An exposed phenylalanine sits among the helices of this site, with greasy, polar and acidic side chains nearby. It belongs to the target, a bacterial four helix bundle protein, and the binder is a nanobody.

Target sequence: MAKDPSRGEFRKRLYFFTLKLIEFIDQLPKDNVSQRIGDELFGSGTSVISSYIEASAATSTKEINIHTIASLKYANECKLWLALVRDSKRAKPEKVKWFLDELDDISKILADSIKK

Starting nanobody: QVQLQESGGGLVQPGGSLRLSCAASGDFKSIQFVGWYRQAPGHQRELVAVKIGGVLALYTESVKGRFTISRDNARKMVYLQMNSLKPEDTAVYYCNARSARPGASSSRFQSYWGQGTQVTVSS

Structure prediction before any mutation:
């Protein structure tokens, strides 16, 4: 359990992802649909890192798992909203691809940390 | 429903400091995310800082180490302490708040914005 020094590196990865996501959201078109998707992206995306930090502060396996599962659910929600941005042509597909690839990695790391 | 009102902007010399205040009215307890954005003429509004929950603050790279976001729940206030100000910090600064419901099966997030306060950094 103490063998993984990458916990600080994963938090930094989430921090960078979150900042990039907010920058991406701020550049979405200003129509009502884009702004609504942007609100959902902001909420789900920032909740990935905030739920992860709550898991890091938890003392029991049950509490750690509860917050880690929440973080994973928010990562999956974020994937949905990003796919809608891409498929509705509200951003360049290559920009969306970077976020989706990063979320795939993030969600695997989160899923891997549940239950053990 | 939340309403936000910024104050504390003004004219300041390079290297100076300002503290922006954002007074909230309404259901501030439901607000999980507070932040500051800025918009210079001819530019899109950009993130300056966001505070998520009680412990996590995110800053855009250009203000990191110079600006500090804070939140006072008792007074329903959000602050931005701006130190070592530069001419490129000149902008209208907007307070932002977003509601969230932890544990909901789907996200239901709603944004609230202030009307902005002008910050001008020039000699």
């Amino acid at each position: 359990m103490a063998k993984d020094p990458s916990r600080g590196e994963f938090r930094k990865r989430l921090y960078f992802f979150t900042l990039k996501l907010i920058e991406f959201i701020d550049q979405l078109p200003k129509d009502n649909v884009s702004q609504r998707i942007g609100d959902e992206l902001f909420g789900s995306g920032t909740s990935v890192i905030s739920s992860y930090i709550e898991a890091s502060a938890a003392t029991s396996t049950k509490e750690i798992n509860i917050h880690t599962i929440a973080s994973l659910k928010y990562a999956n929600e974020c994937k949905l909203w990003l796919a809608l941005v891409r498929d509705s042509k509200r951003a360049k597909p290559e920009k969306v691809k970077w976020f989706l690839d990063e979320l795939d990695d993030i969600s695997k790391i989160l899923a891997d940390s549940i239950k053990k | 429903q939340v309403q936000l009102q910024e104050s504390g902007g003004g004219l300041v010399q390079p290297g100076g400091s300002l503290r922006l205040s954002c007074a909230a009215s309404g259901d501030f307890k439901s607000i999980q995310f507070v932040g500051w954005y800025r918009q210079a003429p001819g530019h899109q509004r950009e993130l300056v800082a966001v505070k998520i929950g009680g412990v996590l603050a995110l800053y855009t790279e250009s203000v990191k180490g110079r600006f500090t976001i804070s939140r006072d729940n008792a007074r329903k206030m959000v602050y931005l302490q701006m130190n070592s100000l530069k001419p490129e910090d000149t902008a209208v600064y907007y307070c932002n708040a977003r509601s969230a419901r932890p544990g909901a099966s789907s996200s239901r997030f709603q944004s609230y914005w202030g009307q902005g306060t002008q910050v001008t950094v020039s000699s």

Structures and binding outcomes alike come from computed models of the complex, not from measurement. Numbering is sequential along each chain, not by an antibody scheme. Every swap is in the nanobody, and target residues are marked as such. Each variant is compared with the baseline, the best design so far.

## Variant 1

Problem: Do F to N at position 33 and G to R at position 53 leave the target bound more firmly?

Solution: Yes, more firmly, by prediction. In CDR1, N33 keeps the old contact with target F42 and adds a hydrogen bond to target T46. In CDR2, where glycine makes no lasting contact, R53 hydrogen-bonds to target S47 and forms a salt bridge with target E54. Both plausibly suit this polar stretch, and both carry forward.

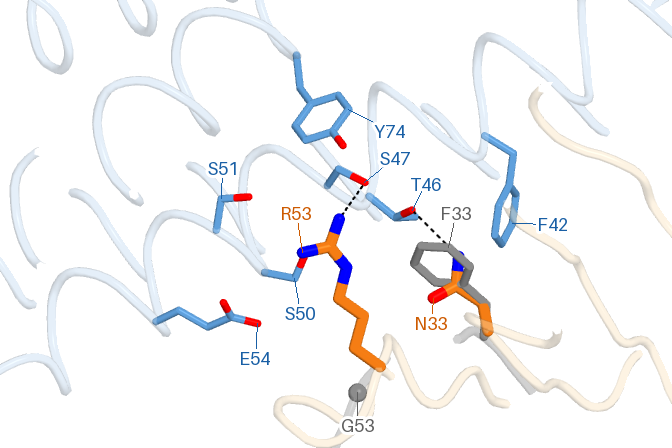
Swaps to N33 and R53 near target F42, T46 and E54, with old side chains gray, new ones orange and target residues blue. Here and below, any dashes link polar atoms that lie close in one sampled model; the text counts only contacts that most of the models share.

## Variant 2

Problem: Any binding penalty from N to D at position 33 and R to G at position 53?

Solution: Yes, a large predicted penalty. D33 still meets target F42 but drops the bond to target T46, and G53 gives up target S47 and E54. A new salt bridge from R108 to target E40 does not compensate.

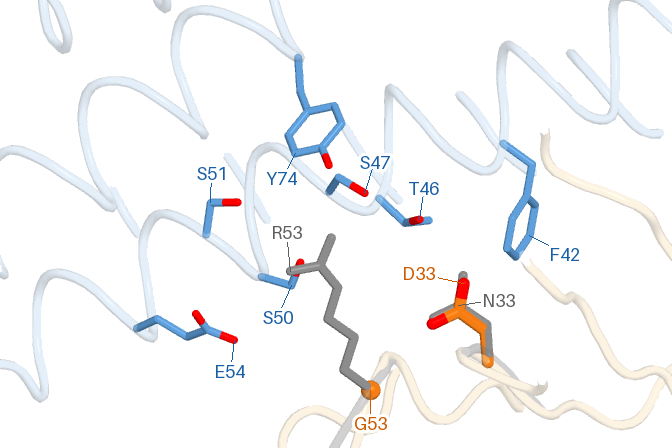
Swaps to D33 and G53 near target F42, T46 and E54.

## Variant 3

Problem: What's the binding outcome of L to Q at position 58 and Y to R at position 59?

Solution: A large predicted reduction. In the baseline's CDR2, L58 lies against target Y15, T18 and L19, and the Y59 backbone bonds to target Y15. The variant cannot be placed reliably, perhaps because glutamine is too polar for that patch.

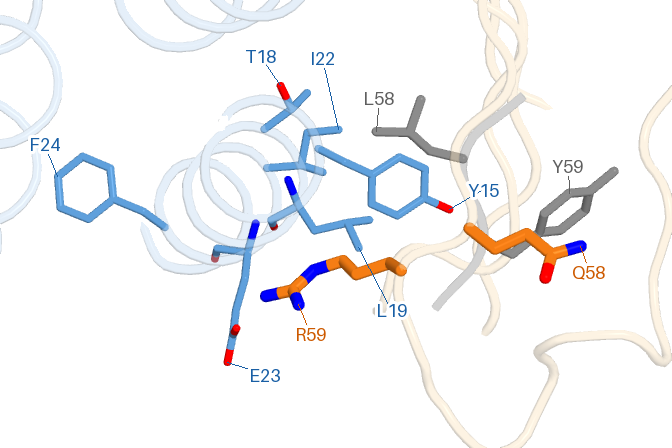
Swaps to Q58 and R59, overlaid on the earlier pose, near target Y15 and L19.

## Variant 4

Problem: What do R to V at position 53 and S to T at position 107 do to affinity?

Solution: They lower predicted affinity sharply. Short, uncharged V53 only grazes target S50, losing the bonds to target S47 and E54. In CDR3, T107 loses a faint contact with target R36. V55 gains packing, but V50 and V56 lose theirs, suggesting that CDR2 shifts.

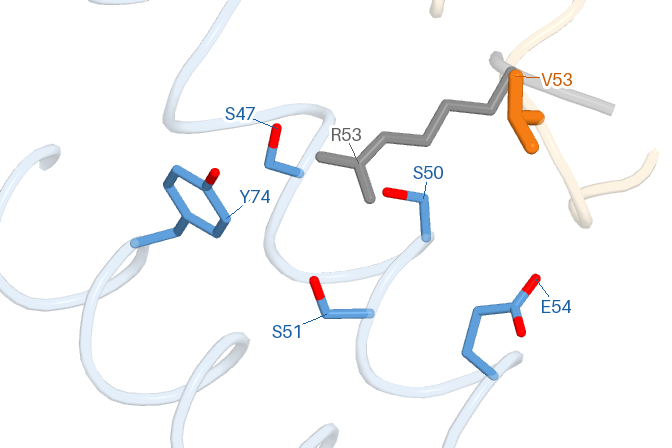
The swap to V53 near target S47, S50 and E54.

## Variant 5

Problem: Is the target held more firmly after L to V at position 56 and F to W at position 109?

Solution: Yes, in the model. W109 keeps phenylalanine's packing against target E40 and G43, adds target D39, and moves its backbone hydrogen bond from target R36 to E40. V56 retains target I53 but not I49, and R53 loses its bond to target S47. The broader ring may outweigh those losses. Both swaps join the baseline.

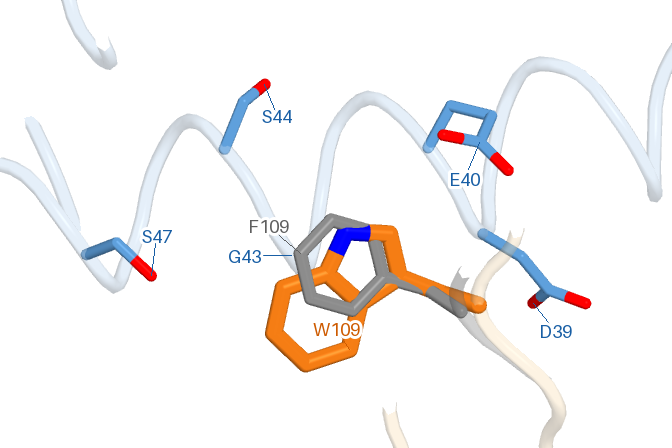
The swap to W109 near target D39, E40 and G43.

## Variant 6

Problem: Any penalty from V to A at position 56 and S to N at position 106?

Solution: Yes, a heavy one is predicted. A56 leaves target I53 and merely brushes target Y15, probably being too short. N106 loses serine's hydrogen bond to target E77, and V50, V55 and Y59 also shed contacts.

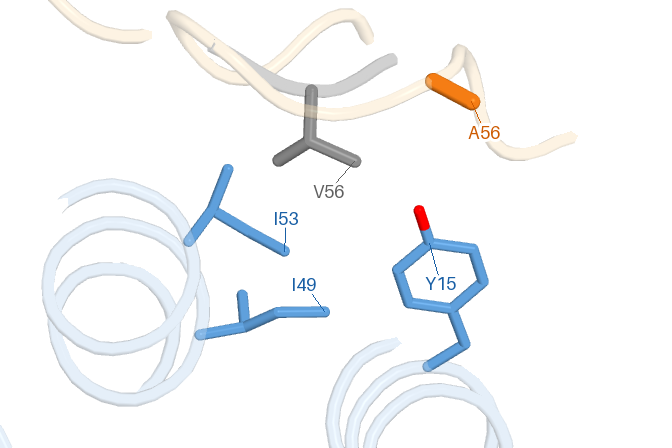
The swap to A56 near target Y15, I49 and I53.

## Variant 7

Problem: How does binding fare with I to D at position 52 and Y to D at position 59?

Solution: A steep reduction is predicted. Baseline I52 rests against target T46 and S50, where burying a charge is probably costly. With no trustworthy pose for the variant, its contacts remain unknown.

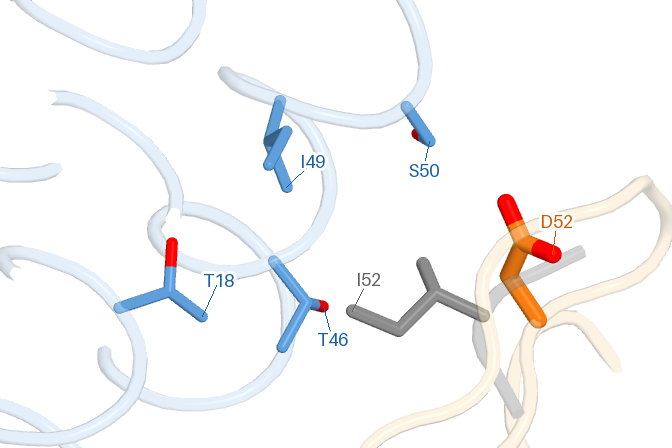
The swap to D52 near target T46 and S50.

## Variant 8

Problem: What happens to affinity with I to F at position 52 and V to T at position 55?

Solution: Computed affinity falls sharply, and the pose is uncertain. A ring may crowd isoleucine's place beside target T46, while threonine adds polarity where V55 meets target S50, I53 and E54.

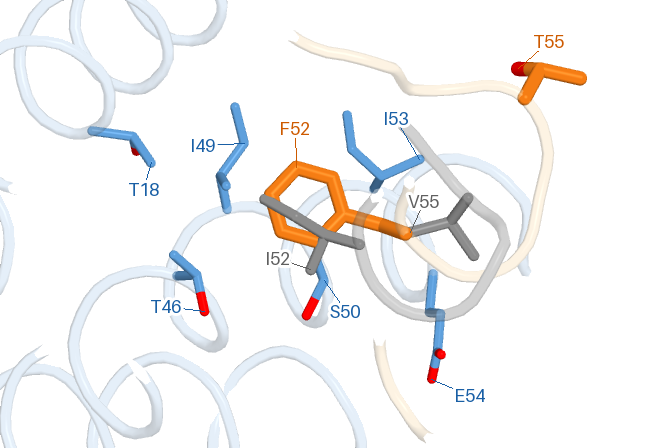
Swaps to F52 and T55 near target T46, S50 and I53.

## Variant 9

Problem: Do L to D at position 58 and Y to S at position 59 tighten the hold?

Solution: No, the predicted hold is far weaker. No dependable pose emerges, but aspartate seems a poor substitute for leucine against the largely nonpolar surface of target Y15, T18 and L19.

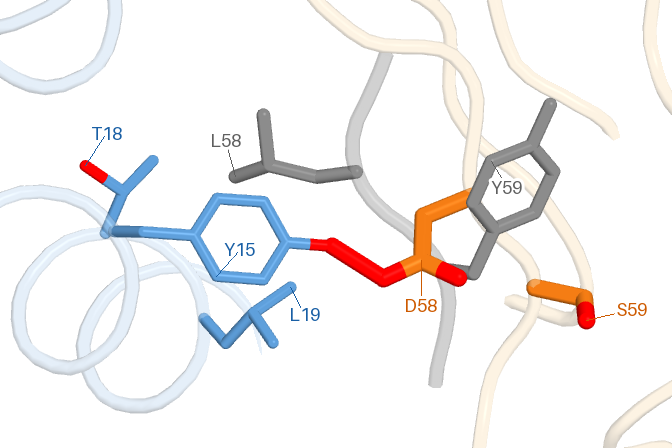
Swaps to D58 and S59 near target Y15, T18 and L19.

## Variant 10

Problem: Any binding penalty from L to I at position 58 and A to R at position 100?

Solution: None; it's a predicted bonus. I58 preserves leucine's contacts with target Y15, T18 and L19. Unlike alanine, R100 in CDR3 just reaches target Y74 and E77. Framework L47 gains a backbone hydrogen bond to target D26, while V55 leaves target E54. These small changes do not clearly explain the gain. Both swaps carry forward.

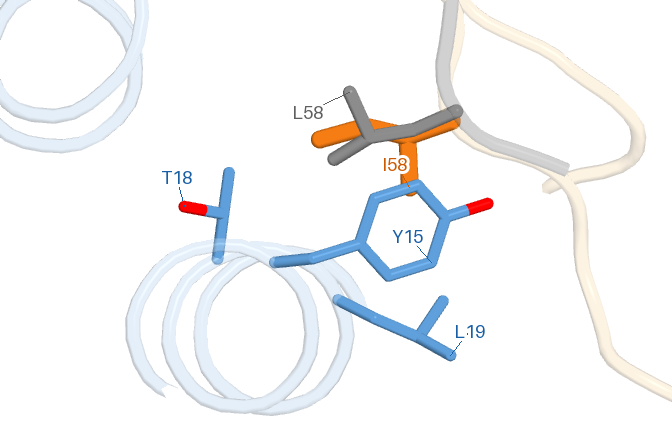
The swap to I58 near target Y15, T18 and L19.

## Variant 11

Problem: What's the binding outcome of N to R at position 33 and Y to W at position 59?

Solution: A large computed reduction. R33 keeps target F42 and adds hydrogen bonds to target T46 and S47, and W59 keeps the backbone bond. However, R53 loses target S50 and S51, and L47 its bond to target D26. The added bulk may displace neighbours.

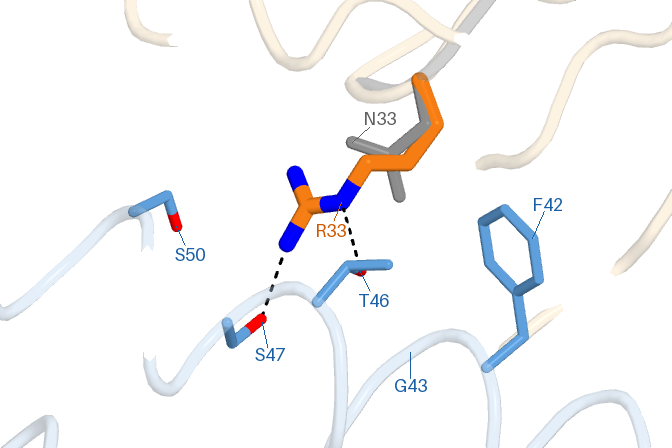
The swap to R33 near target F42, T46 and S47.

## Variant 12

Problem: What do R to K at position 98 and W to A at position 109 do to affinity?

Solution: They lower it in the model. K98 still touches target F42 but lacks arginine's salt bridge to target D39. A109 only skims target D39 and E40, without tryptophan's packing or backbone bond. Either CDR3 loss could matter.

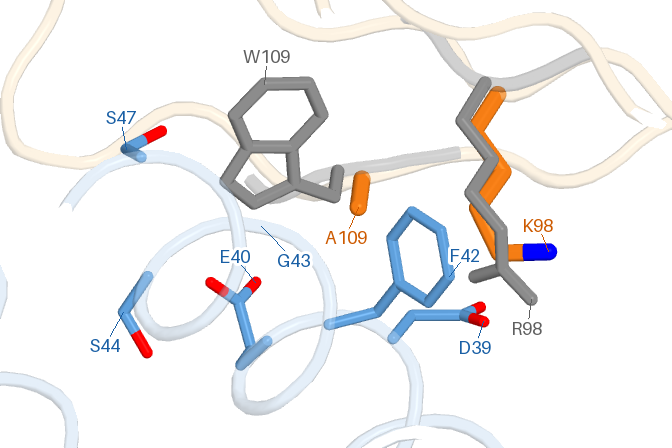
Swaps to K98 and A109 near target D39, E40 and F42.

## Variant 13

Problem: Is binding firmer with V to F at position 56 and R to G at position 98?

Solution: No, it is predicted to be much weaker. F56 adds target Y15 to the baseline's contacts with target I49 and I53, but G98 abandons target D39 and F42. Losing arginine's charge and reach seems the likelier cause.

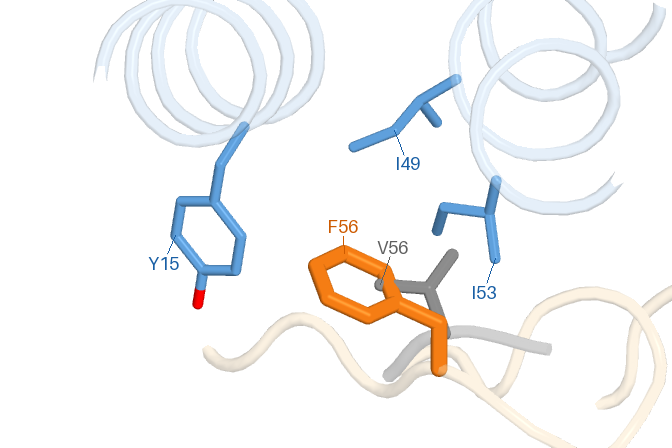
The swap to F56 near target Y15, I49 and I53.

## Variant 14

Problem: Any cost to binding from I to T at position 58 and Y to L at position 59?

Solution: Yes, a large modelled cost. Smaller, more polar T58 keeps target L19 but loses target Y15 and T18, and L59 lacks the backbone bond. L47, V50 and R53 lose contacts too, suggesting wider loosening.

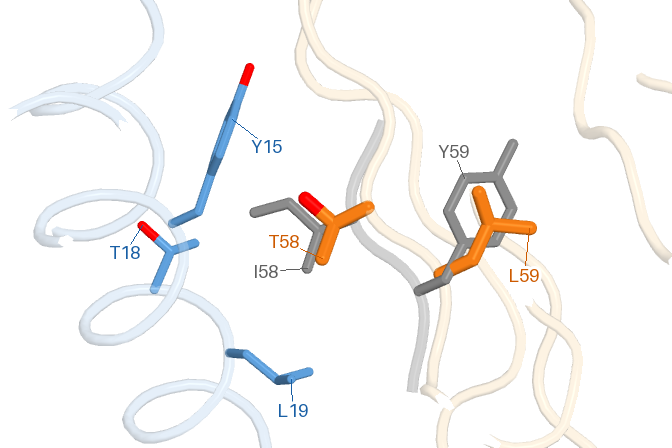
Swaps to T58 and L59 near target Y15, T18 and L19.

## Variant 15

Problem: What results from N to F at position 33 and I to Y at position 52?

Solution: A large drop in predicted binding, with no reliable placement. Baseline N33 touches target F42, and I52 target T46. Since the starting design accommodates F33, crowding by Y52 is the stronger suspect.

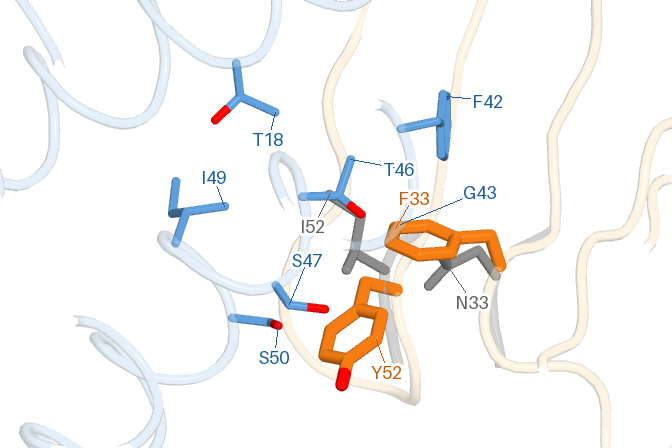
Swaps to F33 and Y52, overlaid on the earlier pose, near target F42 and T46.

## Variant 16

Problem: What do Y to V at position 59 and R to Q at position 100 do to affinity?

Solution: Nothing meaningful; predicted affinity holds steady. V59 keeps the bond to target Y15, which uses the backbone and needs no ring. Q100 grazes target Y74, losing only a faint touch on target E77. The baseline stays.

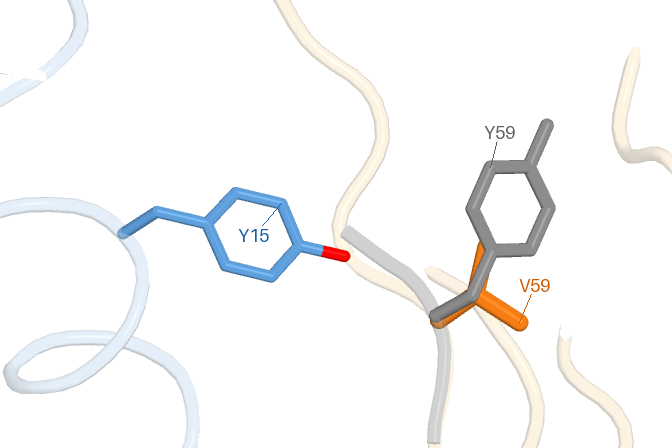
The swap to V59 near target Y15.

## Variant 17

Problem: Do I to K at position 52 and R to G at position 53 give a firmer grip?

Solution: No, a looser one is predicted. Flexible K52 keeps target T46, adds target S47 and S50, and forms hydrogen bonds. G53, however, loses target S50, S51 and E54, which probably outweighs those gains.

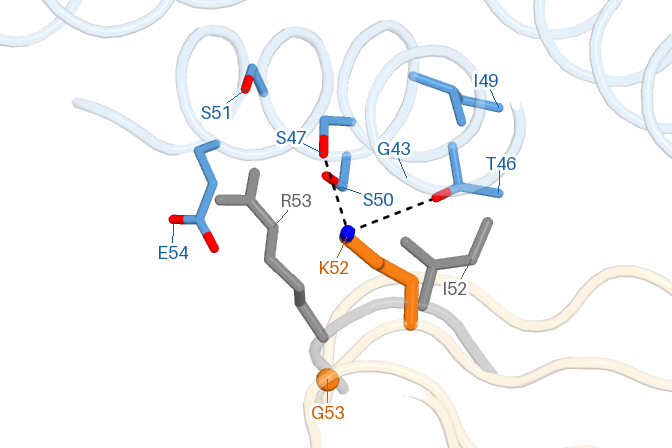
Swaps to K52 and G53 near target T46, S47 and E54.

## Variant 18

Problem: Any binding penalty from R to K at position 53 and Y to T at position 59?

Solution: None predicted, and no bonus either. K53 loses the hydrogen bonds to target S50 and S51 but keeps the salt bridge to target E54, suggesting that charge matters most. T59 retains the backbone bond. The baseline stays.

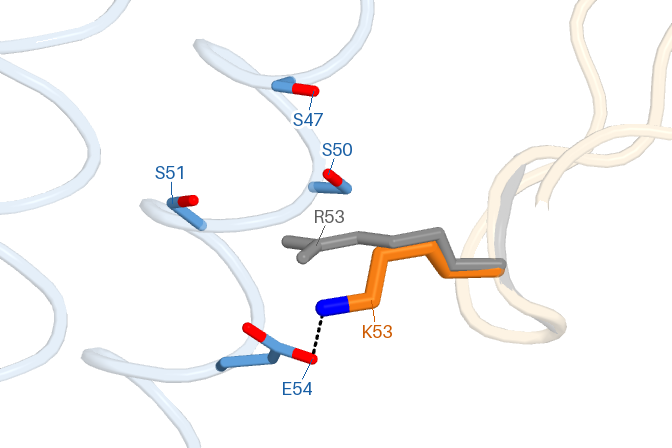
The swap to K53 near target S50, S51 and E54.

## What the target wants

The best design is variant 10, predicted to bind far better than the start, with a confidently modelled interface. It carries N33, R53, V56, I58, R100 and W109.

Final sequence: QVQLQESGGGLVQPGGSLRLSCAASGDFKSIQNVGWYRQAPGHQRELVAVKIRGVVAIYTESVKGRFTISRDNARKMVYLQMNSLKPEDTAVYYCNARSRRPGASSSRWQSYWGQGTQVTVSS

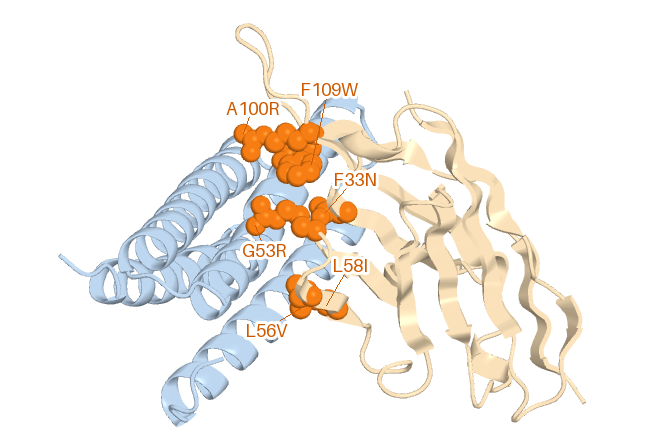
The final complex, with the target pale blue, the binder pale orange and changed side chains as orange spheres.

Because the swaps come in pairs, preferences at single positions are inferences. In CDR2, the predictions favor a positive charge at 53 facing target E54, and leucine or isoleucine at 58 against target Y15, T18 and L19. They also favor isoleucine at 52 on target T46, and a medium hydrophobic residue at 56 beside target I49 and I53. Position 59 works through its backbone and accepts tyrosine, valine or threonine.

Around target F42, they favor asparagine at 33, arginine at 98 paired with target D39, and tryptophan at 109 over target D39, E40 and G43. They disfavor rings or aspartate at 52, polar residues at 58, losing the charge at 53, and very small side chains at 56, 98 or 109. Added contacts are no guarantee of a predicted gain when established ones disappear.